Reading a nanobody's grip on a ricin B lectin domain, mutant by mutant

The target is a ricin B lectin domain-containing protein from Yersinia, and the binder is a nanobody, a single antibody domain that reaches its target mainly through three loops, CDR1, CDR2 and CDR3. The structures and the changes in binding described here all come from a structure prediction model; nothing was measured in the lab. Each mutant is compared with the current lead, the best design up to that point. Residues are numbered sequentially along each chain as shown, not by an antibody scheme.

Target sequence: MYKEFNKFSTTKLIAFISIAVLTNQTFAANNIYDSIYNVSHGALIYSHNNGANQYLWADYAHNLAGKWEPNANWKIIYNQDGTVSFANKKSGLCIEHYGTGYQIVENKCTKNHAKQRFNFELVDTGATLIKFSHNEECIYMHSGNFYYSIYSDVCDKKRKIFTGLSSPL
Starting nanobody sequence: EVQLVESGGGLVQPGGSLRLSCTASGMINGIAAAGWYRQAPGNQRELAATIILPGITNYADSVKGRFTISRDKNTVYLQMNSLKPEDTAVYYCHLLVPRRYGEEVDYWGQGTQVTVSS

Predicted structure:
């Protein structure tokens, strides 16, 4: 199963990615959404819901509790080429690459949009990388005073770039 | 580049109300946070209110319960009620805007005068 990670059919990709996600989905049968978090500090990727071509952000679950919870919930879209895309529960928009070093945006989900596609890489520590499929870049989170901005850049596994999927917030 | 246009200042009697607005234009894909700062003559600029999202706000103790900050995308408002002479100041809109590699840039408005006087 792990040998064929990059060549997964939609079913195999679901099974591999869903070892963690299916365990959660088995206990929460109607859960079709996930949160996306940084494993080092737990901040969740979320949308401000300000329309297309707007930045995505990250913050802690306790700051997003209440009316901002759907903004941190993502539907996994399984693409025919074995990649995934992430659609926001609140905005309906997909995570999209903007430019190397620039903050990541959300935009209208488009079936054949290369910049909305991701692969997962399992690393020796048991964590994952969520990588843009078209250029293999990783998601970085930069802490501000009370929030995180997220940007894409060349992966450096010595930095805090590992992500996970968890139950919806 | 981001451009800020502030409005809503003026002269008002004690106990009165004003609503400040600040509109950001230019190539903005979003702002991290916004706020209103104020500066009375001879003093340093000080925070009045900040907002990340509706319901995630912070206020200086001197304005709590009287001022309300709100935001609609890249437009920021400050509703000022029960105004006192000590609220007399130039009010500056502030935006915190992300740049490359997670860097952040402060943008400041030119300021709008609020004068509370009999």

In the starting model all three loops touch the target. In CDR1, the binder's Asn29 hydrogen-bonds to the target's Asn53 and Tyr55, and Ala32 rests on Trp57 and Tyr147. In CDR2, Ile52 meets the target's Phe146, while Leu53 and Pro54 lie against Trp68. In CDR3, Pro98 sits among Tyr55, Trp57 and Gln103, Arg100 and Tyr101 hold the stretch from Thr100 to Tyr102, and Glu104 hydrogen-bonds to Tyr147. This design is the first lead.

What is the net effect on binding when the current lead is altered to give the glycine 30 to leucine, alanine 33 to tyrosine mutant? Both residues are in CDR1. Gly30 lightly touches the target's Gln54, Tyr55 and Trp57, and Ala33 brushes Phe146.

Prediction: a large net loss in binding. The model no longer places the complex with confidence, so there are no new contacts to read. Both swaps add bulk where the lead has almost none, which may crowd the interface, but the pair can't be separated. The lead stays.

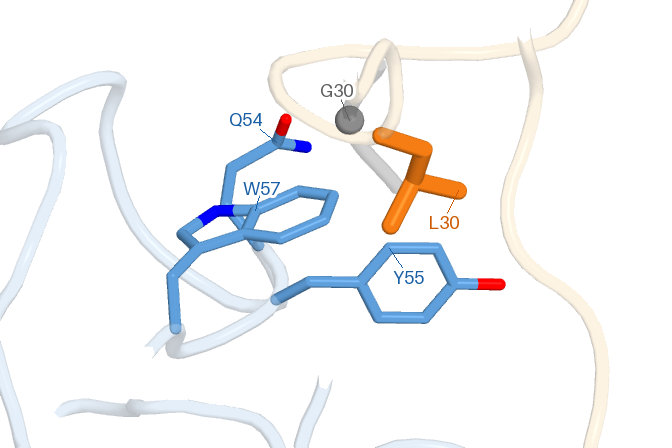
Glycine 30 to leucine, laid onto the earlier design's pose, with the old side chain in gray, the new one in orange and the target's Gln54, Tyr55 and Trp57 in blue. The close-ups each come from a single predicted structure, whose polar contacts are dashed; the text goes by what most predictions agree on, which may be fewer bonds.

I would be grateful to learn whether the glycine 30 to asparagine mutant is expected to keep, gain or lose binding to the target. The same glycine is swapped, this time alone and for a polar residue.

Prediction: likely to lose binding, and by a wide margin. Again no trustworthy pose emerges. Since this swap is alone, the loss belongs to position 30, where there may be little room for any side chain. The lead is unchanged.

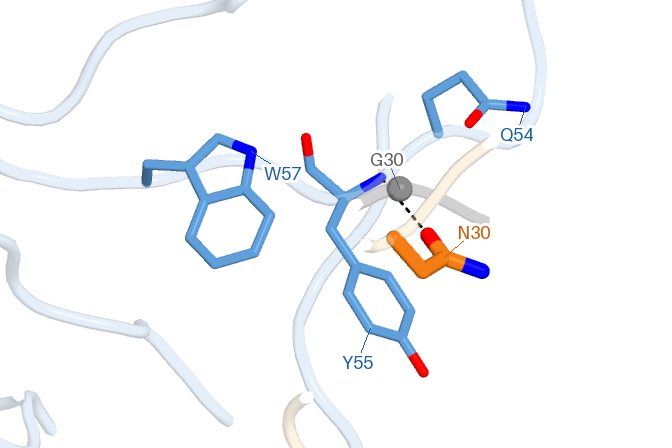
Glycine 30 to asparagine, beside the target's Gln54, Tyr55 and Trp57.

Would isoleucine 31 to valine with arginine 99 to glutamate disrupt binding to the target? Ile31, in CDR1, skims the target's His48 and Trp57; Arg99, in CDR3, just reaches Gly101.

Prediction: no, the pair enhances binding. Val31 still grazes Trp57, and Glu99 grazes Gly101 and Tyr102. Nearby, the binder's Leu53 gains Trp57 but gives up Tyr46 and Trp68. These modest shifts don't clearly explain the gain, and the two swaps can't be told apart. This mutant becomes the current lead.

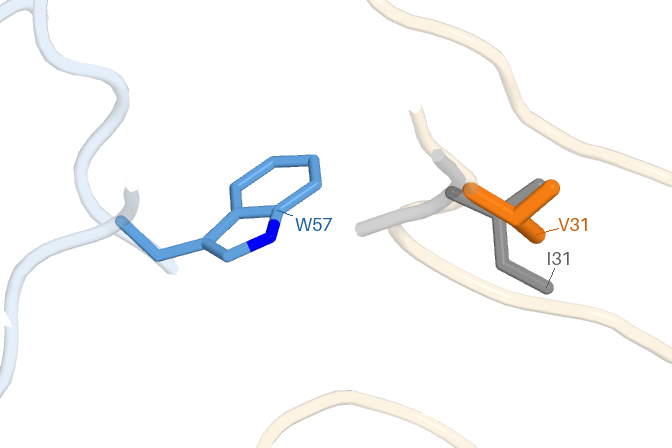
Isoleucine 31 to valine, near the target's Trp57.

Does proline 98 to valine weaken or strengthen binding to the target? In the lead, this CDR3 proline packs against the target's Tyr55, Trp57, Gln103 and Tyr147, and its backbone hydrogen-bonds to Tyr55.

Prediction: it weakens binding, severely. Val98 keeps Trp57 and picks up Ser149, but loses its other contacts. The binder's Glu104 also trades its hydrogen bond with Tyr147 for one to the backbone of Asn145. The loss may reflect this wider rearrangement. The lead holds.

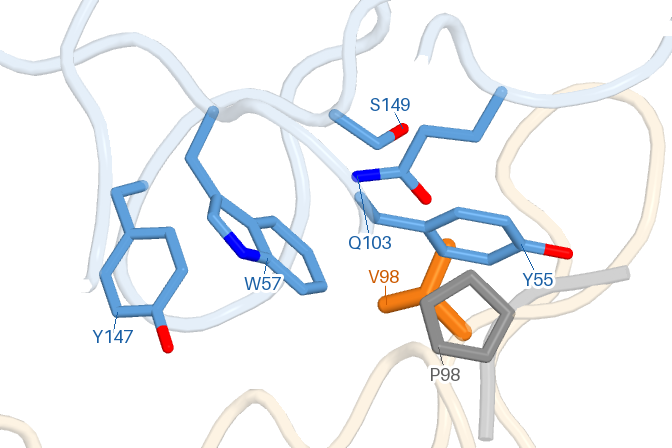
Proline 98 to valine, with the target's Tyr55, Trp57, Gln103, Tyr147 and Ser149.

I'd welcome your opinion on whether asparagine 29 to methionine, glycine 30 to valine and glycine 102 to arginine together push the affinity of the binder up or down. Asn29 hydrogen-bonds to the target's Asn53, Tyr55 and Tyr98; Gly30 and Gly102 make only light contacts, the latter with His142.

Prediction: down, by a large amount. The pose is lost. Methionine can't replace asparagine's side-chain hydrogen bonds, which may contribute, though no single swap can be blamed. The lead carries on.

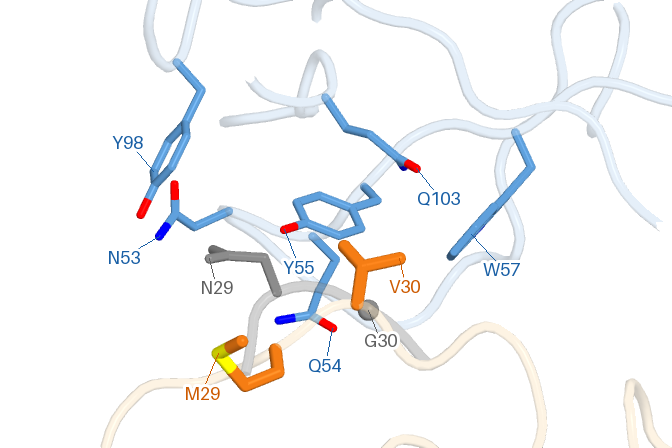
Asparagine 29 to methionine and glycine 30 to valine, laid onto the earlier design's pose, with the target's Asn53, Gln54, Tyr55, Trp57, Tyr98 and Gln103.

How do arginine 100 to methionine, tyrosine 101 to arginine and glycine 102 to leucine alter the way the binder recognises the target? All three are in CDR3. Arg100 hydrogen-bonds to the backbone of the target's Thr100 and packs against Gly101 and Tyr102. Tyr101 pairs with Gly101, backbone to backbone, and Gly102 lightly touches His142.

Prediction: recognition worsens greatly, with no reliable pose. Three neighbouring residues change character at once, so the cause can't be assigned. The lead remains.

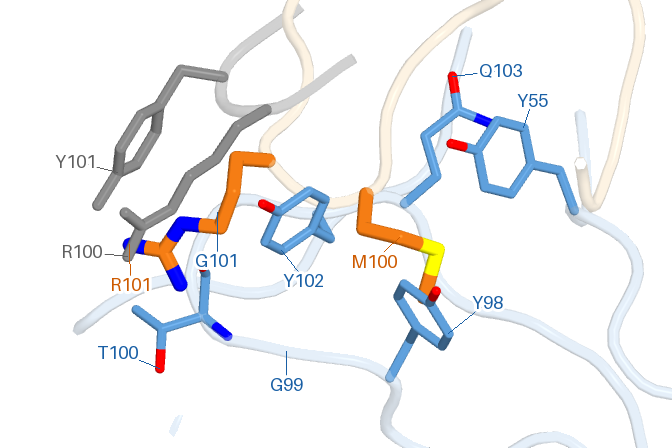
Arginine 100 to methionine and tyrosine 101 to arginine, laid onto the earlier design's pose, with the target's Tyr55 and residues Tyr98 to Gln103.

What is the net effect on binding when the current lead is altered to give the leucine 96 to tyrosine mutant? Leu96, at the start of CDR3, packs against the target's Phe146.

Prediction: a large net loss in binding. The model can't settle on a pose. The likely problem is size: tyrosine's ring is bulkier than leucine's side chain. The lead stands.

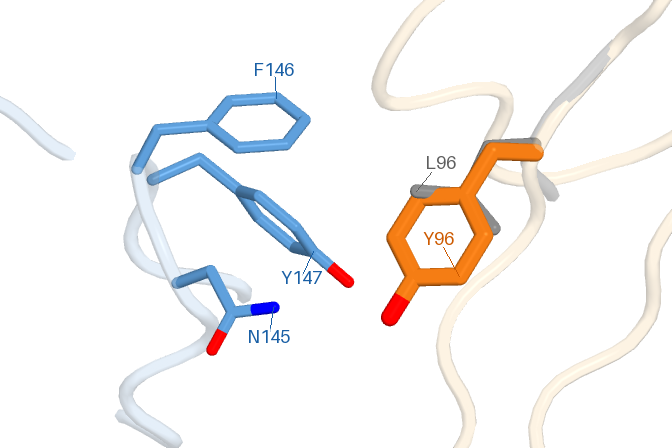
Leucine 96 to tyrosine, laid onto the earlier design's pose, with the target's Asn145, Phe146 and Tyr147.

I would be grateful to learn whether the leucine 53 to tryptophan, leucine 96 to phenylalanine mutant is expected to keep, gain or lose binding. Leu53, in CDR2, packs against the target's His48, Trp57 and Tyr147; Leu96 is on Phe146.

Prediction: likely to lose binding, heavily. No dependable pose survives. Two larger aromatic rings may overfill this region, but their effects aren't separated. The lead is kept.

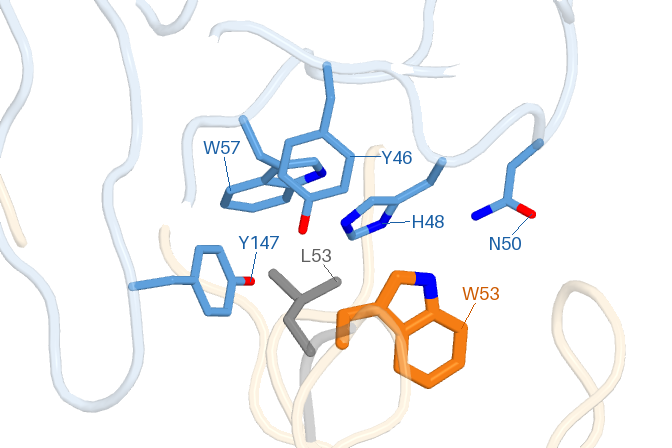
Leucine 53 to tryptophan, near the target's Tyr46, His48, Asn50, Trp57 and Tyr147.

Would proline 54 to leucine, asparagine 58 to lysine and proline 98 to valine together disrupt binding to the target? Pro54, in CDR2, packs against the target's Tyr46 and Trp68, with a backbone hydrogen bond to His48. Asn58 has no steady contact, and Pro98 sits as before.

Prediction: no, the trio enhances binding. Leu54 keeps those contacts and adds Asp59, Asn63 and Leu64, plus a backbone hydrogen bond to Trp68. Lys58 still touches nothing steadily; Val98 packs on Trp57 and Tyr147. Leucine's wider nonpolar contact may help, though the swaps came together. Valine 98 lost when tried alone, so its value seems to depend on its setting. This mutant is the new lead.

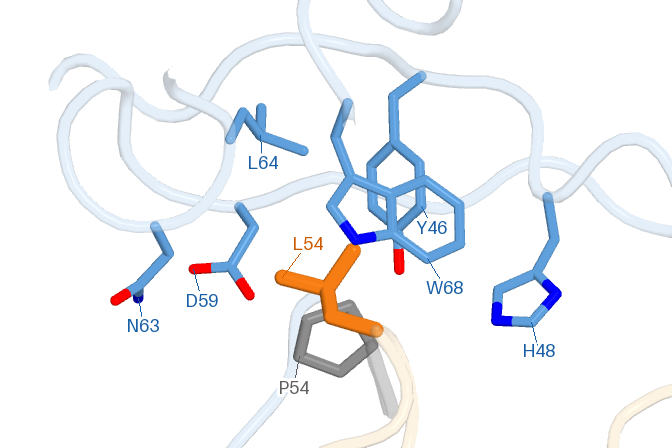
Proline 54 to leucine, with the target's Tyr46, His48, Asp59, Asn63, Leu64 and Trp68.

Does glutamate 104 to methionine weaken or strengthen binding to the target? Glu104, in CDR3, both hydrogen-bonds to and packs against the target's Tyr147.

Prediction: it weakens binding, by a large amount. Met104 still packs on Tyr147, but the hydrogen bond is gone, and the binder's Ala32 and Leu96 lose Phe146. Methionine's side chain is uncharged and can't stand in for glutamate's hydrogen bond, a likely reason. The lead stays put.

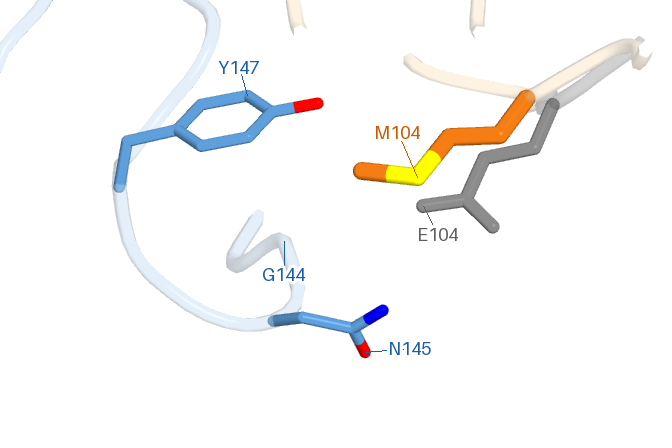
Glutamate 104 to methionine, with the target's Gly144, Asn145 and Tyr147.

I'd welcome your opinion on whether glycine 30 to leucine, leucine 54 to histidine and glycine 102 to leucine push the affinity of the binder up or down. Leu54 has the broad contact just described, while the two glycines touch the target only lightly.

Prediction: down, and steeply. The complex has no confident placement. Bulk at position 30 is a plausible contributor, given the asparagine result there, but the trio doesn't isolate it. The lead is retained.

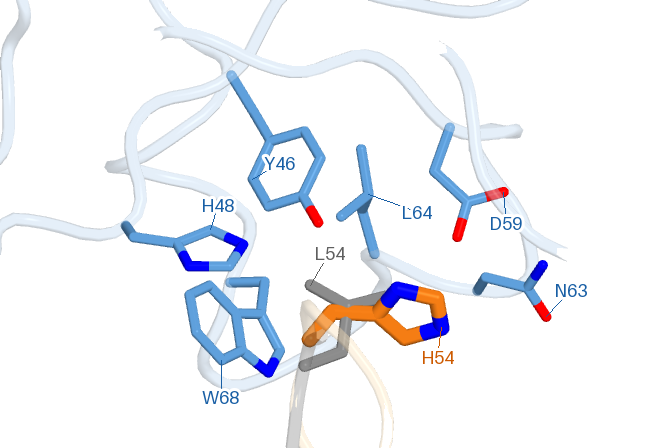
Leucine 54 to histidine, with the target's Tyr46, His48, Asp59, Asn63, Leu64 and Trp68.

How do methionine 27 to histidine, leucine 53 to phenylalanine and tyrosine 101 to tryptophan alter the way the binder recognises the target? Met27 grazes the target's Gln54, Leu53 packs on Trp57 and Tyr147, and Tyr101 packs on Gly101, Tyr151 and Asp153 while pairing with Gly101 through its backbone.

Prediction: recognition worsens greatly. Trp101 keeps its contacts and adds Thr100, but His27 loses its touch and Phe53 moves to His48 and Trp68. The binder's Ala32 and Leu96 also leave Phe146. That loosening may matter, but no one swap can be held responsible. The lead is unaltered.

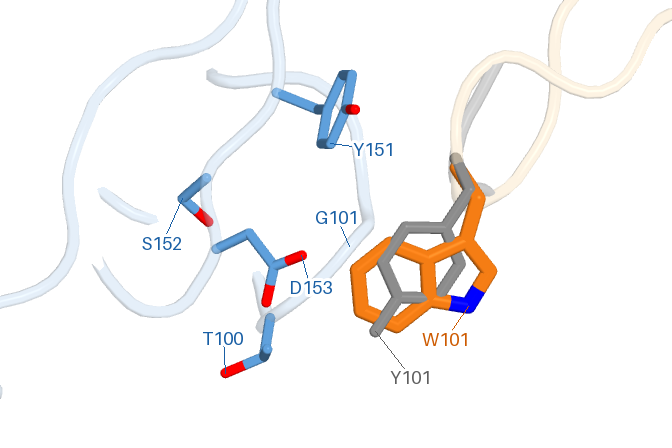
Tyrosine 101 to tryptophan, with the target's Thr100, Gly101, Tyr151, Ser152 and Asp153.

What is the net effect on binding when the current lead is altered to give the alanine 32 to isoleucine, leucine 54 to tryptophan mutant? Ala32 packs on the target's Trp57, Phe146 and Tyr147; Leu54 covers the patch from Tyr46 to Trp68.

Prediction: a large net loss in binding. Ile32 keeps all its contacts. Trp54 holds Trp68 but swaps the rest for Phe146 and Tyr147, losing its backbone hydrogen bonds. Tryptophan may be too large for leucine's place, though isoleucine could share the blame. The lead goes forward unchanged.

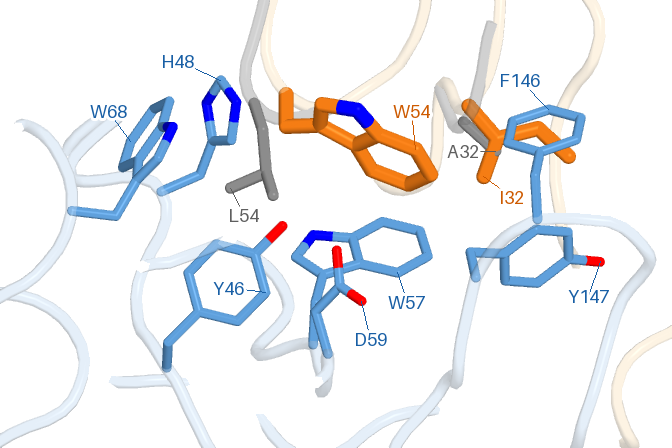
Alanine 32 to isoleucine and leucine 54 to tryptophan, with the target's Tyr46, His48, Trp57, Asp59, Trp68, Phe146 and Tyr147.

I would be grateful to learn whether the asparagine 29 to aspartate, leucine 54 to threonine, arginine 100 to tyrosine mutant is expected to keep, gain or lose binding. Asn29 hydrogen-bonds to the backbone of the target's Asn53 and Tyr55, Leu54 covers its patch, and Arg100 hydrogen-bonds to the backbone of Thr100.

Prediction: likely to lose binding, plainly though less drastically than many mutants above. Asp29 hydrogen-bonds to Asn50 instead, Thr54 keeps only Trp68, and Tyr100 packs on Gly101 and Tyr102 without the hydrogen bond. Threonine's smaller side chain probably covers less, but the shares can't be divided. The lead survives.

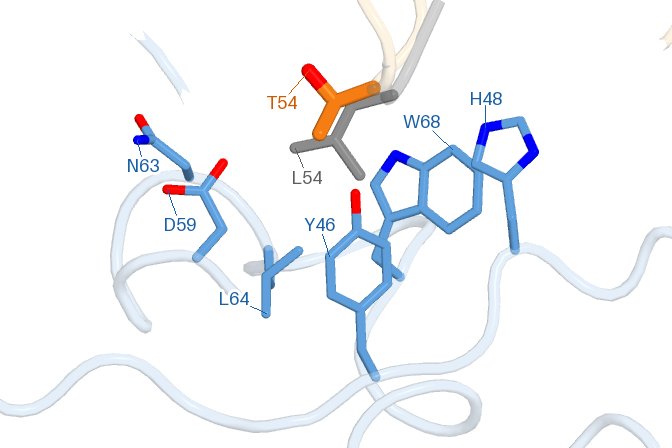
Leucine 54 to threonine, with the target's Tyr46, His48, Asp59, Asn63, Leu64 and Trp68.

Would leucine 54 to phenylalanine disrupt binding to the target? Here the swap stands alone, against leucine's contacts with Tyr46, Asp59, Asn63, Leu64 and Trp68.

Prediction: yes, binding is badly disrupted. Phe54 packs on His48, Asn50 and Trp68, and loses the other packing and both backbone hydrogen bonds. The rigid, larger ring probably doesn't fit as leucine does. The lead is still the same.

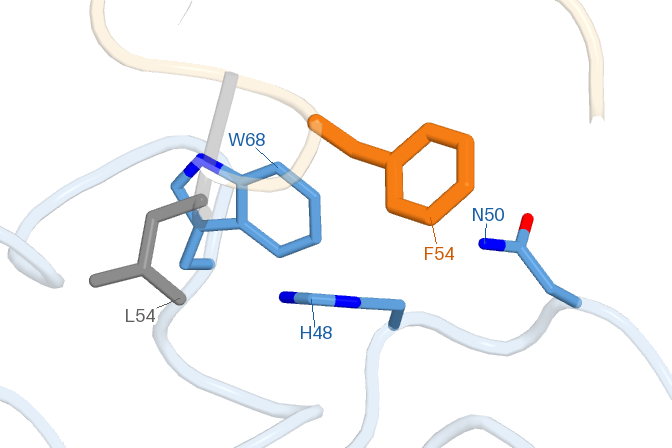
Leucine 54 to phenylalanine, with the old binder laid onto the new pose and the target's His48, Asn50 and Trp68.

Does glycine 55 to aspartate weaken or strengthen binding to the target? Gly55, in CDR2, only skims the target's Trp68.

Prediction: it strengthens binding. Asp55 forms a salt bridge with the target's Lys67 and packs on Trp68. Opposite charges attract, and as the only swap, this one earns the credit. It becomes the current lead.

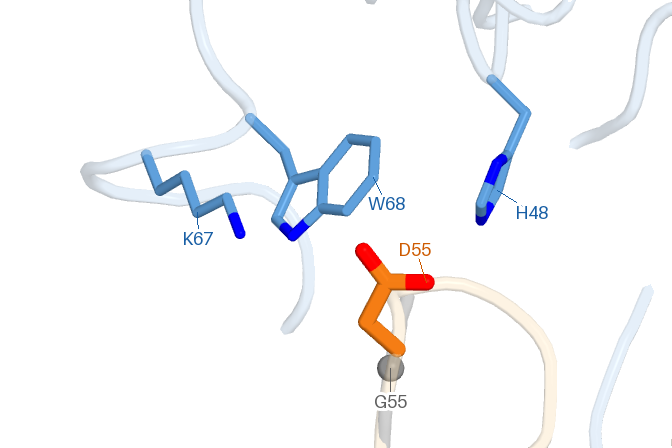
Glycine 55 to aspartate, with the target's His48, Lys67 and Trp68.

I'd welcome your opinion on whether asparagine 29 to isoleucine with aspartate 55 to glutamine pushes the affinity of the binder up or down. Asn29 hydrogen-bonds to the backbone of the target's Asn53 and Tyr55, and Asp55 has its salt bridge with Lys67.

Prediction: down, by a large amount. Ile29 packs on Gln54, Tyr55 and Tyr98 but makes no hydrogen bond; Gln55 keeps Trp68 but not the salt bridge. Both swaps remove polar or charged partnerships, a likely reason, with the shares unknown. The lead is untouched.

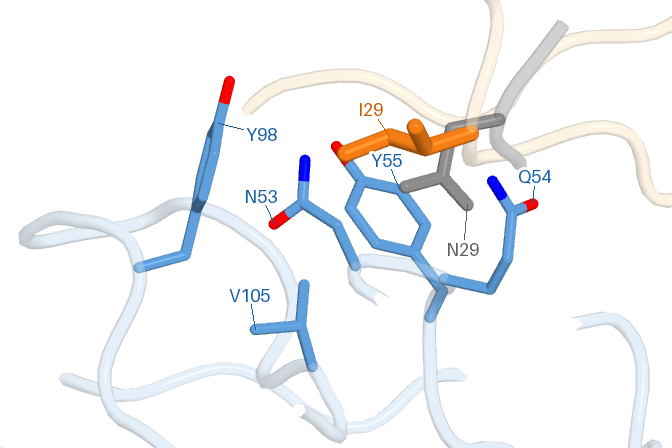
Asparagine 29 to isoleucine, with the target's Asn53, Gln54, Tyr55, Tyr98 and Val105.

How do isoleucine 52 to leucine and arginine 100 to asparagine alter the way the binder recognises the target? Ile52, in CDR2, packs on the target's Phe146; Arg100 hydrogen-bonds to the backbone of Thr100 and packs on Gly101 and Tyr102.

Prediction: recognition is about unchanged. Leu52 still packs on Phe146. Asn100 keeps only Tyr102, while the binder's Val98 and Glu99 gain contacts with Gln103, which may offset the loss. With no gain, the lead stays.

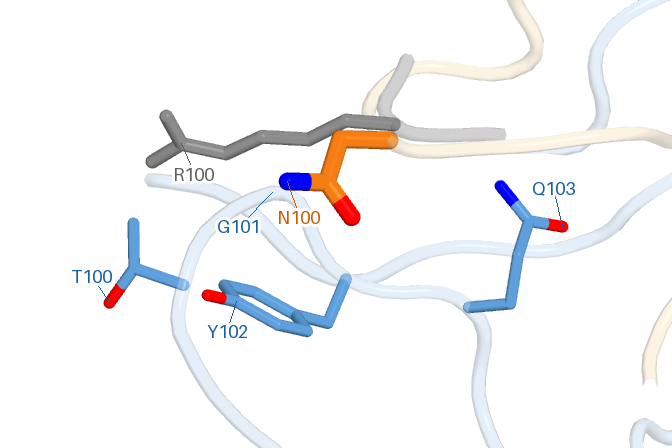
Arginine 100 to asparagine, with the target's Thr100, Gly101, Tyr102 and Gln103.

The overall best is therefore the glycine 55 to aspartate mutant, which also carries valine 31, leucine 54, lysine 58, valine 98 and glutamate 99. It is predicted to bind far better than the starting design, in a confidently modelled pose.

Final nanobody sequence: EVQLVESGGGLVQPGGSLRLSCTASGMINGVAAAGWYRQAPGNQRELAATIILLDITKYADSVKGRFTISRDKNTVYLQMNSLKPEDTAVYYCHLLVVERYGEEVDYWGQGTQVTVSS

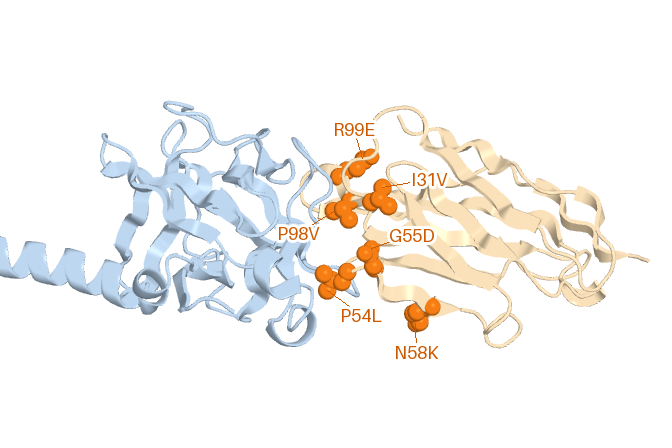
The whole final complex, with the target in pale blue, the binder in pale orange and the side chains that differ from the start as orange spheres.

What does this target want from a binder? The predictions favor a medium-sized, nonpolar side chain at position 54, against the target's Tyr46, Leu64 and Trp68. Leucine serves there; phenylalanine alone fails, and histidine, tryptophan and threonine appear only in losing groups. Next door, position 55 calls for a negative charge to meet Lys67.

Around the target's Trp57, Phe146 and Tyr147, the predictions favor compact nonpolar residues: alanine at 32 and 33, isoleucine or leucine at 52, and leucine at 53 and 96. Tyrosine at 96 fails alone; the evidence against bulk at 32, 33 and 53 comes only from combined swaps. Glutamate 104 should stay, for its hydrogen bond to Tyr147.

In CDR1, keep glycine at 30, and preferably asparagine at 29 for its hydrogen bonds to the target's backbone, though its replacements were never tested alone. In CDR3, Tyr101 is best kept for its pairing with Gly101, with similar doubt, while position 100 seems more forgiving, since asparagine there came with no overall loss. Valine at 98 is worth using only in the right company. Above all, avoid adding bulk to snug spots or giving up a charged or hydrogen-bonding partner without a replacement.